# Shaping a minibinder for UNCMA_09870

Our target is UNCMA_09870, an uncharacterized protein from Methanocella arvoryzae, and the sequence we use may be one domain of it. The site is a largely hydrophobic surface formed by helices, next to the edge of a β-strand.

Here is the target: MKEEEIIDAVYQAVVDHIYSVVPAKRIADLDISIGIEGRDLTIDITLVTDRTQEIDQKTIEEAIKVATEKADELMAKND

And here is our starting binder, 69 residues long: MSKEERIAIAAAIAATALALAALLNPEGGEVTLKMTLKDLEEILDEFEKNEKENSEEFFKKLAEKILSQ

Co-folded model of the target and the binder:
Amino acid sequence: MKEEEIIDAVYQAVVDHIYSVVPAKRIADLDISIGIEGRDLTIDITLVTDRTQEIDQKTIEEAIKVATEKADELMAKND
Amino acid sequence: MSKEERIAIAAAIAATALALAALLNPEGGEVTLKMTLKDLEEILDEFEKNEKENSEEFFKKLAEKILSQ
Repeated sequence: MKEEEIIDAVYQAVVDHIYSVVPAKRIADLDISIGIEGRDLTIDITLVTDRTQEIDQKTIEEAIKVATEKADELMAKND
Repeated sequence: MSKEERIAIAAAIAATALALAALLNPEGGEVTLKMTLKDLEEILDEFEKNEKENSEEFFKKLAEKILSQ
């Protein structure tokens, strides 16, 4: 897999998981910068959520549940 | 597991924790995370070590670490 494929895979993974955890309507801004120089990878992510509405505990609990399910799927598929 | 797959999984784990950090952040909804390849390998290594533990606690701890930096 080449550098462009790595960057695309990382970008997609970050977007997919952030949007799985945070309701899309609550995402005000998502800035992802990925670079490869030689053999080193750098990732800079800034996520801004909309705080004009209170984030209730149910939303947080659902986010944790989704995160856990996604993590379990990733480990099962790759090991 | 290929190197590229490990990187993508680690990035997914980090992104998940960052999302939780944003939801939990008392200062507001903006969080920033900067990572290198070394950071990603450490995150994946920590995740694999906690496989038998509650993934919920792992992500909460990682999110708090993100907020504390």

Nobody has measured binding here; every structure and outcome is a computed prediction.

At the start, the binder lays its first helix against the target's helices and pairs its strand with the target's strand. Its second and third helices add contacts around target I64, A71 and M75. Replacements always refer to the binder, and we compare each design with the best so far, which I'll call the working design.

## 1. M1Q+L20I+E30V+L40P

Computed against the starting binder, M1Q+L20I+E30V+L40P is strongly negative for binding. In the second helix, L40 packs against target I43, while proline makes no steady contact and may disrupt the helix. The other replacements also shed packing, against target N78, V21, A63 and T46, so we cannot blame proline alone.

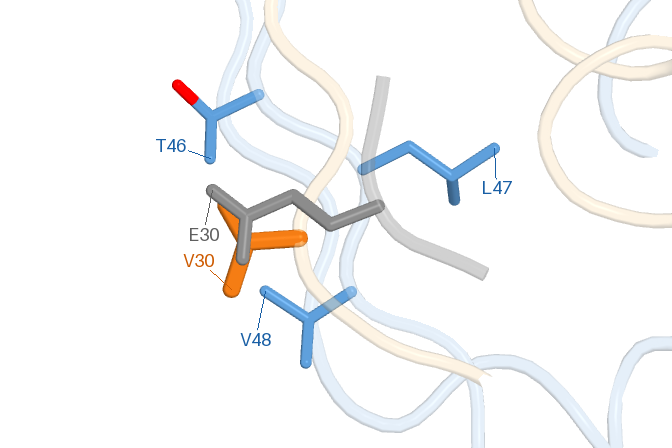
E30V beside target T46, L47 and V48, with the old side chain gray, the new one orange and target residues blue. Throughout, dashed lines are the polar contacts of just the one model drawn; the discussion ignores those that don't recur across predictions.

## 2. M1N+A15L

Should the binder carry M1N+A15L, its predicted affinity falls sharply. Binder A15, in the first helix, sits against target V14 and I18. Leucine also reaches target H17, and the terminal asparagine adds a hydrogen bond to target N78. But binder A22 loses target L47, so perhaps the larger side chain pushes the helix out of its seat.

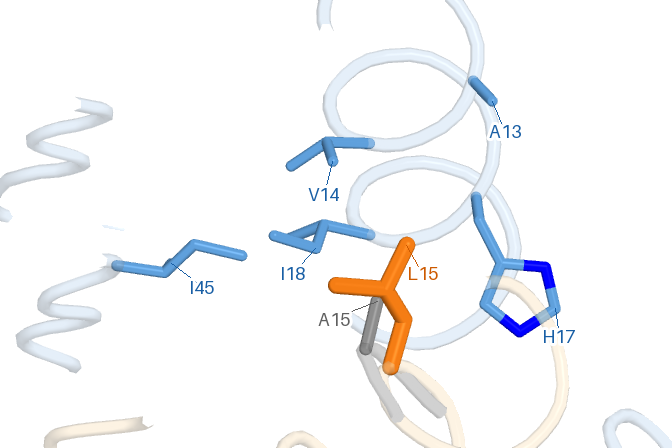
A15L among target V14, H17 and I18.

## 3. L20W+S55L

We evaluate L20W+S55L, and it hurts predicted binding. L20, in the first helix, touches target V21, A63 and I64, while tryptophan keeps only I64, which suggests that the ring fits poorly. In the third helix, L55 rests on target T68 just as serine does.

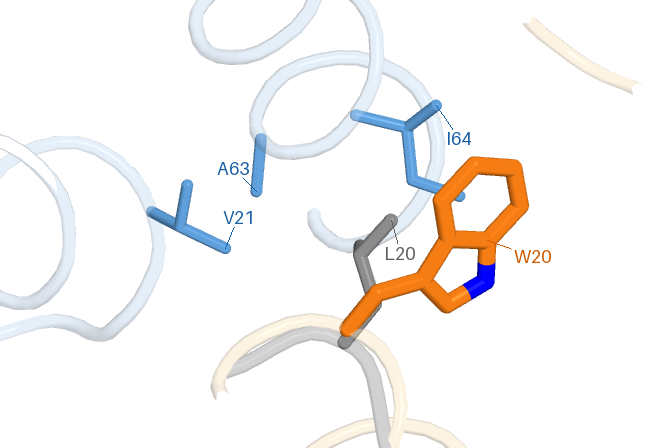
L20W with target V21, A63 and I64.

## 4. A12Y+G28D+E30L+L33R

For A12Y+G28D+E30L+L33R, the computed effect on binding is strongly negative. In the first helix, tyrosine extends alanine's contact with target H17 to A13 and L74. Meanwhile, loop position 28 loses its backbone hydrogen bond to target R51, and strand position 30 loosens from target T46 and V48. Binder R33 keeps the backbone pairing with target I45, though its charge may suit that hydrophobic neighborhood poorly.

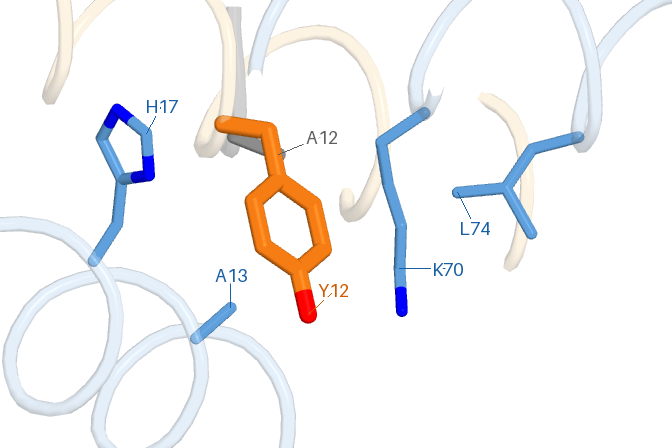
A12Y with target A13, H17, K70 and L74.

## 5. M1S+T16Y

With M1S+T16Y, affinity is predicted to rise. T16, in the first helix, hydrogen-bonds to target H17 and touches A67. Tyrosine keeps both interactions and also packs against target H17, V21, K70, A71 and L74. Its ring plausibly bridges the target's helices while preserving a polar partner for the histidine. Serine at the terminus loses the contact with target N78. We carry both replacements forward.

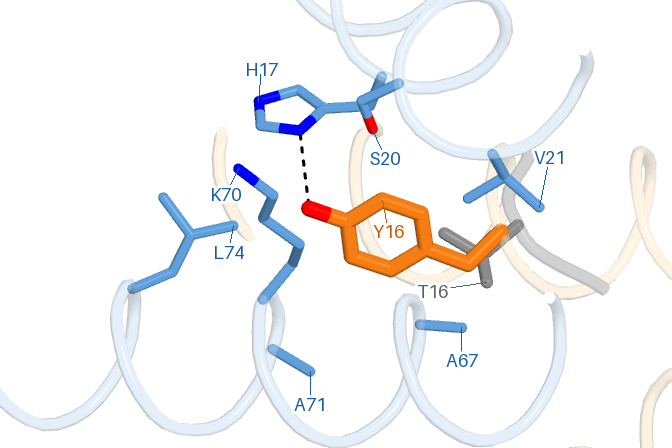
T16Y among target H17, V21, A67, K70, A71 and L74.

## 6. L18S+A19H

When we evaluate L18S+A19H, it badly hurts predicted binding. In the working design's first helix, L18 lies against target I45 and L47, and A19 against target V21. The new binder cannot be placed reliably, so we have no new contacts to read. Losing a hydrophobic side chain while crowding its neighbor is a reasonable guess at the cause.

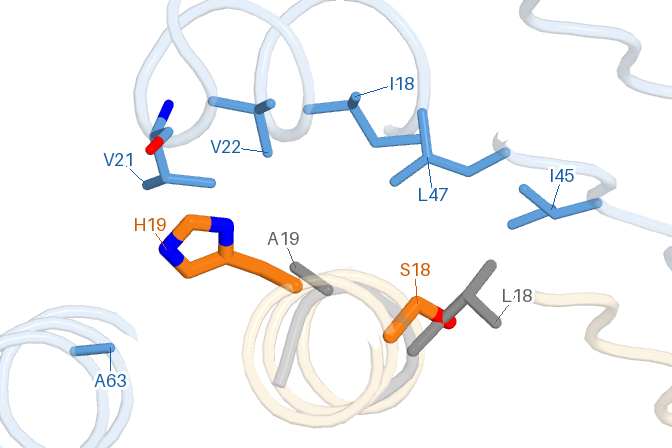
L18S+A19H with target I18, V21, I45 and L47.

## 7. A8Y+T32I

Computed against the working design, A8Y+T32I is flat for binding. Binder A8, in the first helix, only grazes the target. Tyrosine packs against target A9, Q12, A13 and H17 and hydrogen-bonds to D16 and H17. On the strand, isoleucine trades a hydrogen bond to target T46 for packing. The effects may cancel, or both may be small. We keep neither.

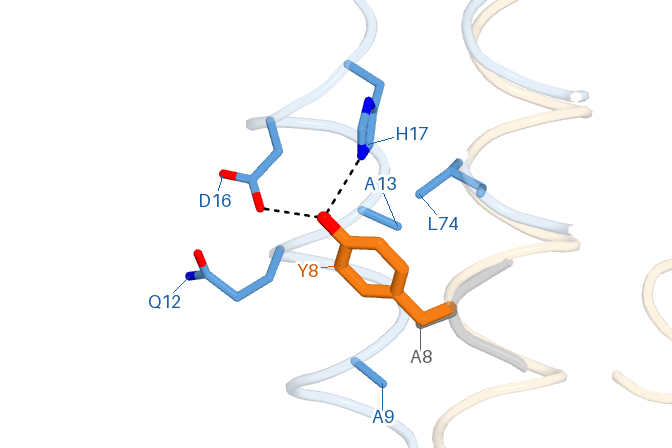
A8Y with target A9, Q12, A13, D16 and H17.

## 8. G29M+E56L

Should the binder carry G29M+E56L, its predicted affinity holds steady. In the loop, methionine keeps glycine's backbone hydrogen bonds to target T49 and adds packing against L47. In the third helix, leucine touches target I64, as glutamate does. The added hydrophobic surface brings no apparent net benefit, and the working design stays.

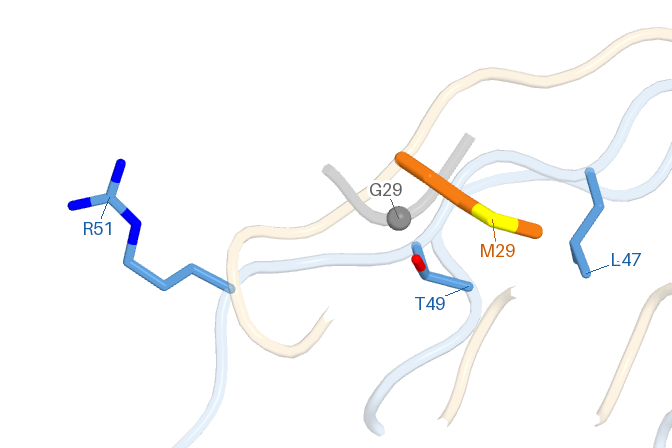
G29M beside target L47, T49 and R51.

## 9. I7L+E30F

We evaluate I7L+E30F, which neither helps nor hurts predicted binding. In the first helix, leucine loosens isoleucine's contact with target I6. On the strand, phenylalanine lies over target T46 and V48 just as glutamate does, so the ring seems to offer little extra. Neither is kept.

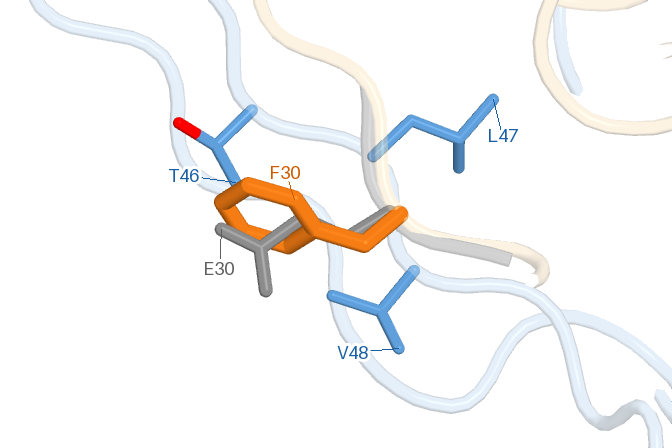
E30F beside target T46, L47 and V48.

## 10. A12M+K34Y

The computed outcome of A12M+K34Y is negative for binding. Methionine reaches beyond target H17 to K70, A71 and L74, and tyrosine on the strand adds target T42 to lysine's contact with D44. Those gains don't explain the decline. One possibility is that methionine competes with binder Y16, which already covers the same patch.

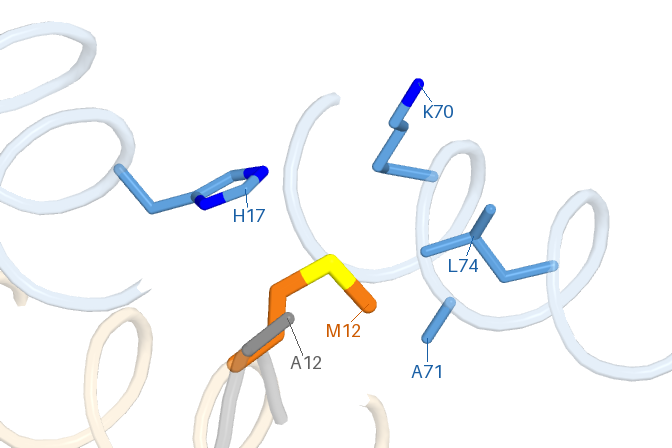
A12M with target H17, K70, A71 and L74.

## 11. A12H+S55N

Give the binder A12H+S55N, and its expected affinity falls steeply. Histidine adds a hydrogen bond to target H17 and packing against A13 and L74, while asparagine adds a hydrogen bond to target D72. However, binder A15 loses target I18. Every design that enlarges A12 has fared worse, so I suspect this position needs to stay small, though it never changes alone.

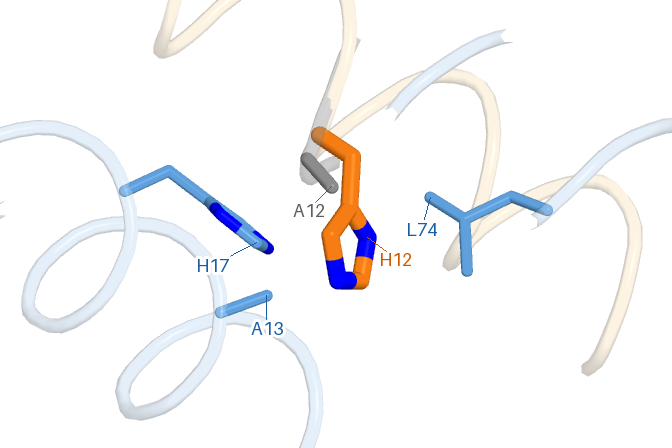
A12H with target A13, H17 and L74.

## 12. A8I+L20I+L37E+L62N

Evaluating A8I+L20I+L37E+L62N, we find that it helps predicted binding. Binder I8 turns a glancing contact with target A9 into packing, while I20 keeps target I64 and lets go of A63. In the second helix, E37 retains leucine's contacts with target L41 and adds a hydrogen bond to its backbone, despite the nearby negative charge of target D40. Position 62 has no steady contact either way. The new packing and hydrogen bond may both contribute, and all four replacements join the working design.

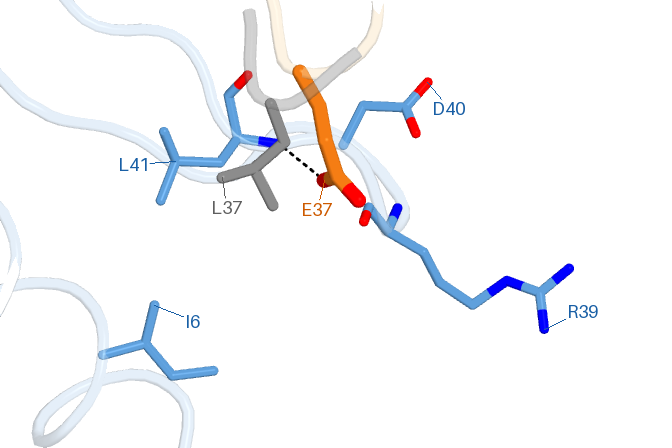
L37E beside target R39, D40 and L41.

## 13. E30P+E56R

Computed against that new working design, E30P+E56R is positive for binding. Proline only brushes the strand where glutamate packs against target V48, and arginine keeps the contact with target I64. These local contacts don't explain the gain. Elsewhere, binder I9, I13 and A19 pick up target L74, A71 and I18, respectively, so the first helix may settle better. We keep both replacements.

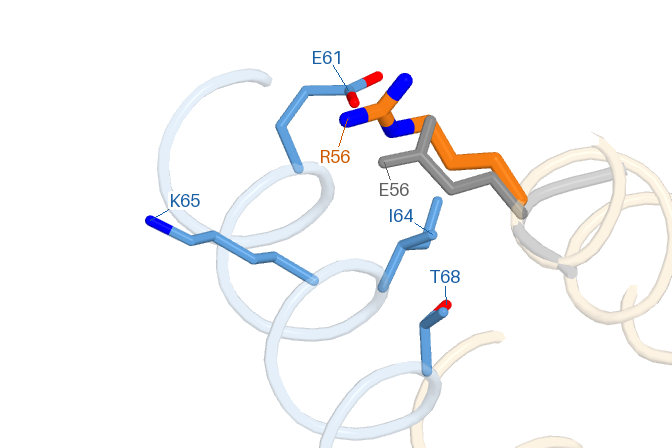
E56R with target E61, I64, K65 and T68.

## 14. A11V+T36D

Should the binder carry A11V+T36D, its modelled affinity stays about level. Valine firms up a faint contact with target V10, but binder A15, a helical turn away, loses target V14, perhaps an even trade. Strand position 36 hardly reaches target L41 and T42 with either side chain. The working design is unchanged.

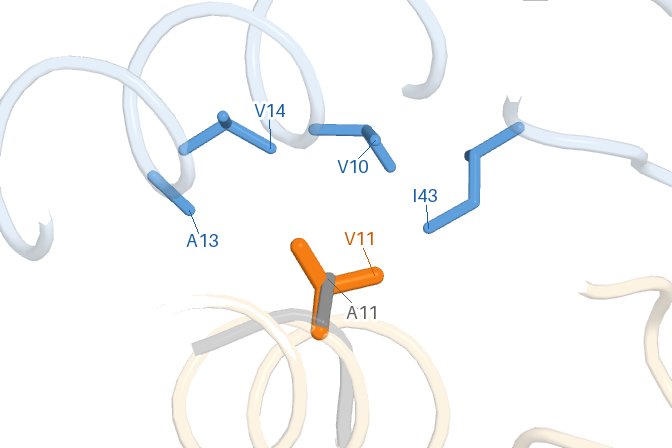
A11V with target V10, A13, V14 and I43.

## 15. E4I+I20Y+L33N+F59M

We evaluate E4I+I20Y+L33N+F59M, which greatly hurts predicted binding. Tyrosine exchanges target A63 for I60 while keeping I64. In the third helix, methionine gives up phenylalanine's contacts with target A67 and T68 and also lands on I64, so packing along this target helix may be disturbed. Binder I4 loses target M1, while N33 preserves the backbone pairing with target I45.

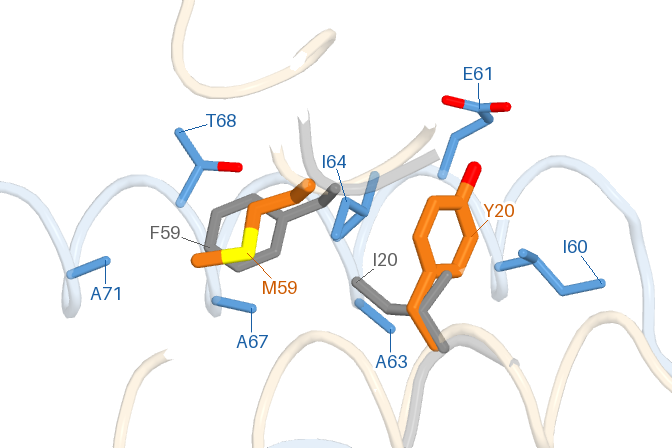
I20Y+F59M with target I60, A63, I64, A67 and T68.

## 16. S1M+L24Y+E27G+T32S

For S1M+L24Y+E27G+T32S, the computed result is negative for binding. Binder Y24 still touches target I60, S32 still hydrogen-bonds to target T46, and the terminal methionine packs against target N78. The clearest loss is in the loop, where glycine removes E27's salt bridge to target R51. That may contribute, as may the contacts lost along the first helix.

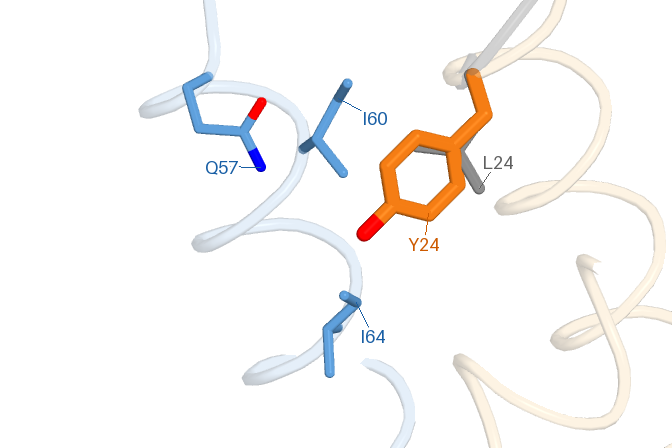
L24Y with target Q57, I60 and I64.

## 17. Y16T+E27G

With Y16T+E27G, affinity is expected to fall. Threonine keeps the hydrogen bond to target H17 and the contact with A67, but gives up the ring's packing against target H17, V21 and K70. Glycine again removes the salt bridge to target R51. This fits a useful role for tyrosine, although we cannot separate the two losses.

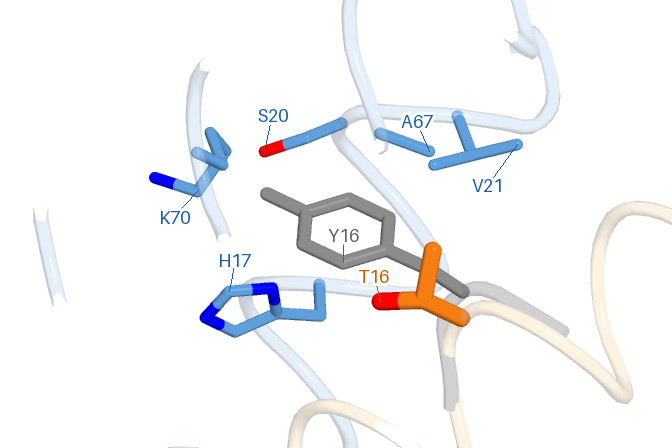
Y16T among target H17, V21, A67 and K70.

## 18. I20Y+F47Q

On evaluation, I20Y+F47Q severely hurts predicted binding. Tyrosine again loses target A63, as tryptophan does at this position. In the second helix, F47 spans target A71 and M75, whereas polar glutamine keeps only M75. Both replacements plausibly weaken the fit against this hydrophobic face.

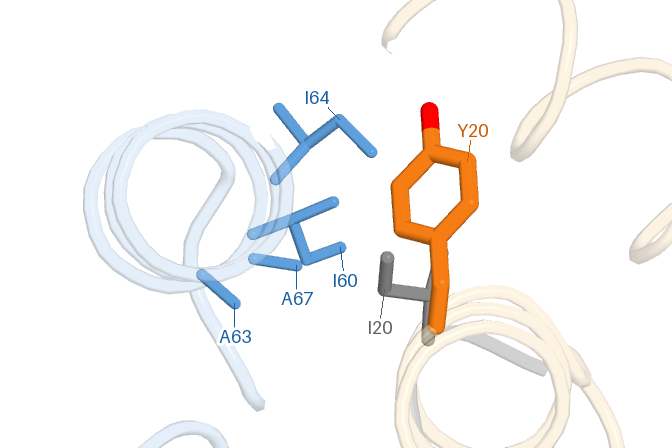
I20Y with target I60, A63, I64 and A67.

## 19. I9V+P30E+E37L+R56E

Computed against the working design, I9V+P30E+E37L+R56E is negative for binding. The shorter valine scarcely reaches target L74 and N78, and leucine loses glutamate's extra hydrogen bond to the backbone of target L41. Binder E30 regains packing against target T46 and V48, and E56 keeps target I64. Three of these replacements undo ones we have kept, but we cannot say which matters most.

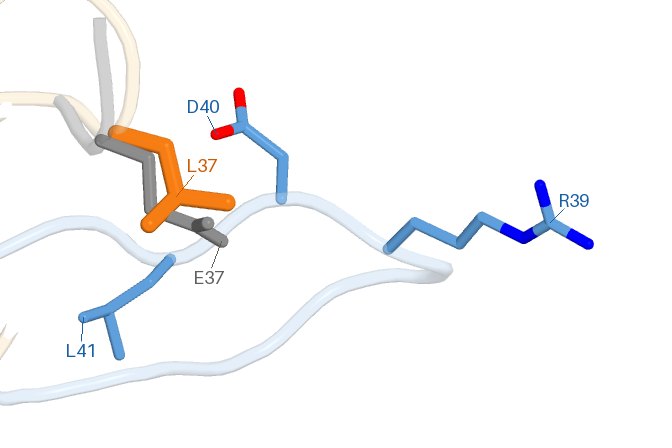
E37L beside target R39, D40 and L41.

## What this target wants

Our best overall is design 13, carrying M1S+A8I+T16Y+L20I+E30P+L37E+E56R+L62N, and its predicted binding is far better than that of the starting binder.

Here is its sequence: SSKEERIIIAAAIAAYALAIAALLNPEGGPVTLKMTEKDLEEILDEFEKNEKENSREFFKKNAEKILSQ

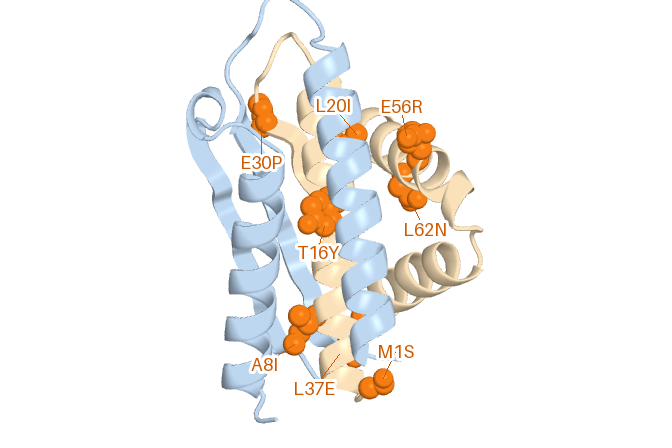
The final complex, with the target pale blue, the binder pale orange and side chains that differ from the start as orange spheres.

The predictions favor a closely seated first helix. At binder position 16, they favor tyrosine, which hydrogen-bonds to target H17 and packs across V21, A67 and K70. Around it, they favor alanine at binder positions 12, 15 and 19, and aliphatic side chains at 9, 18 and 20. Because replacements always come in groups, these preferences remain inferences.

Along the strand, binder G29, V31, L33, M35 and E37 pair through their backbones with target T49, L47, I45, I43 and L41. Glutamates appear to suit both ends, with binder E27 meeting target R51 and binder E37 bonding to the backbone of target L41. From the other helices, binder F47 and F59 supply aromatic packing against the target surface from A67 to M75.

What should we avoid? The predictions disfavor designs with bulk at binder positions 12, 15 or 19, aromatic rings at 20, glycine at 27, proline at 40, or polar residues in place of L18, L33 or F47. Extra contacts alone are a poor guide: the favored designs fill available space while keeping small residues where the helices seem to meet closely.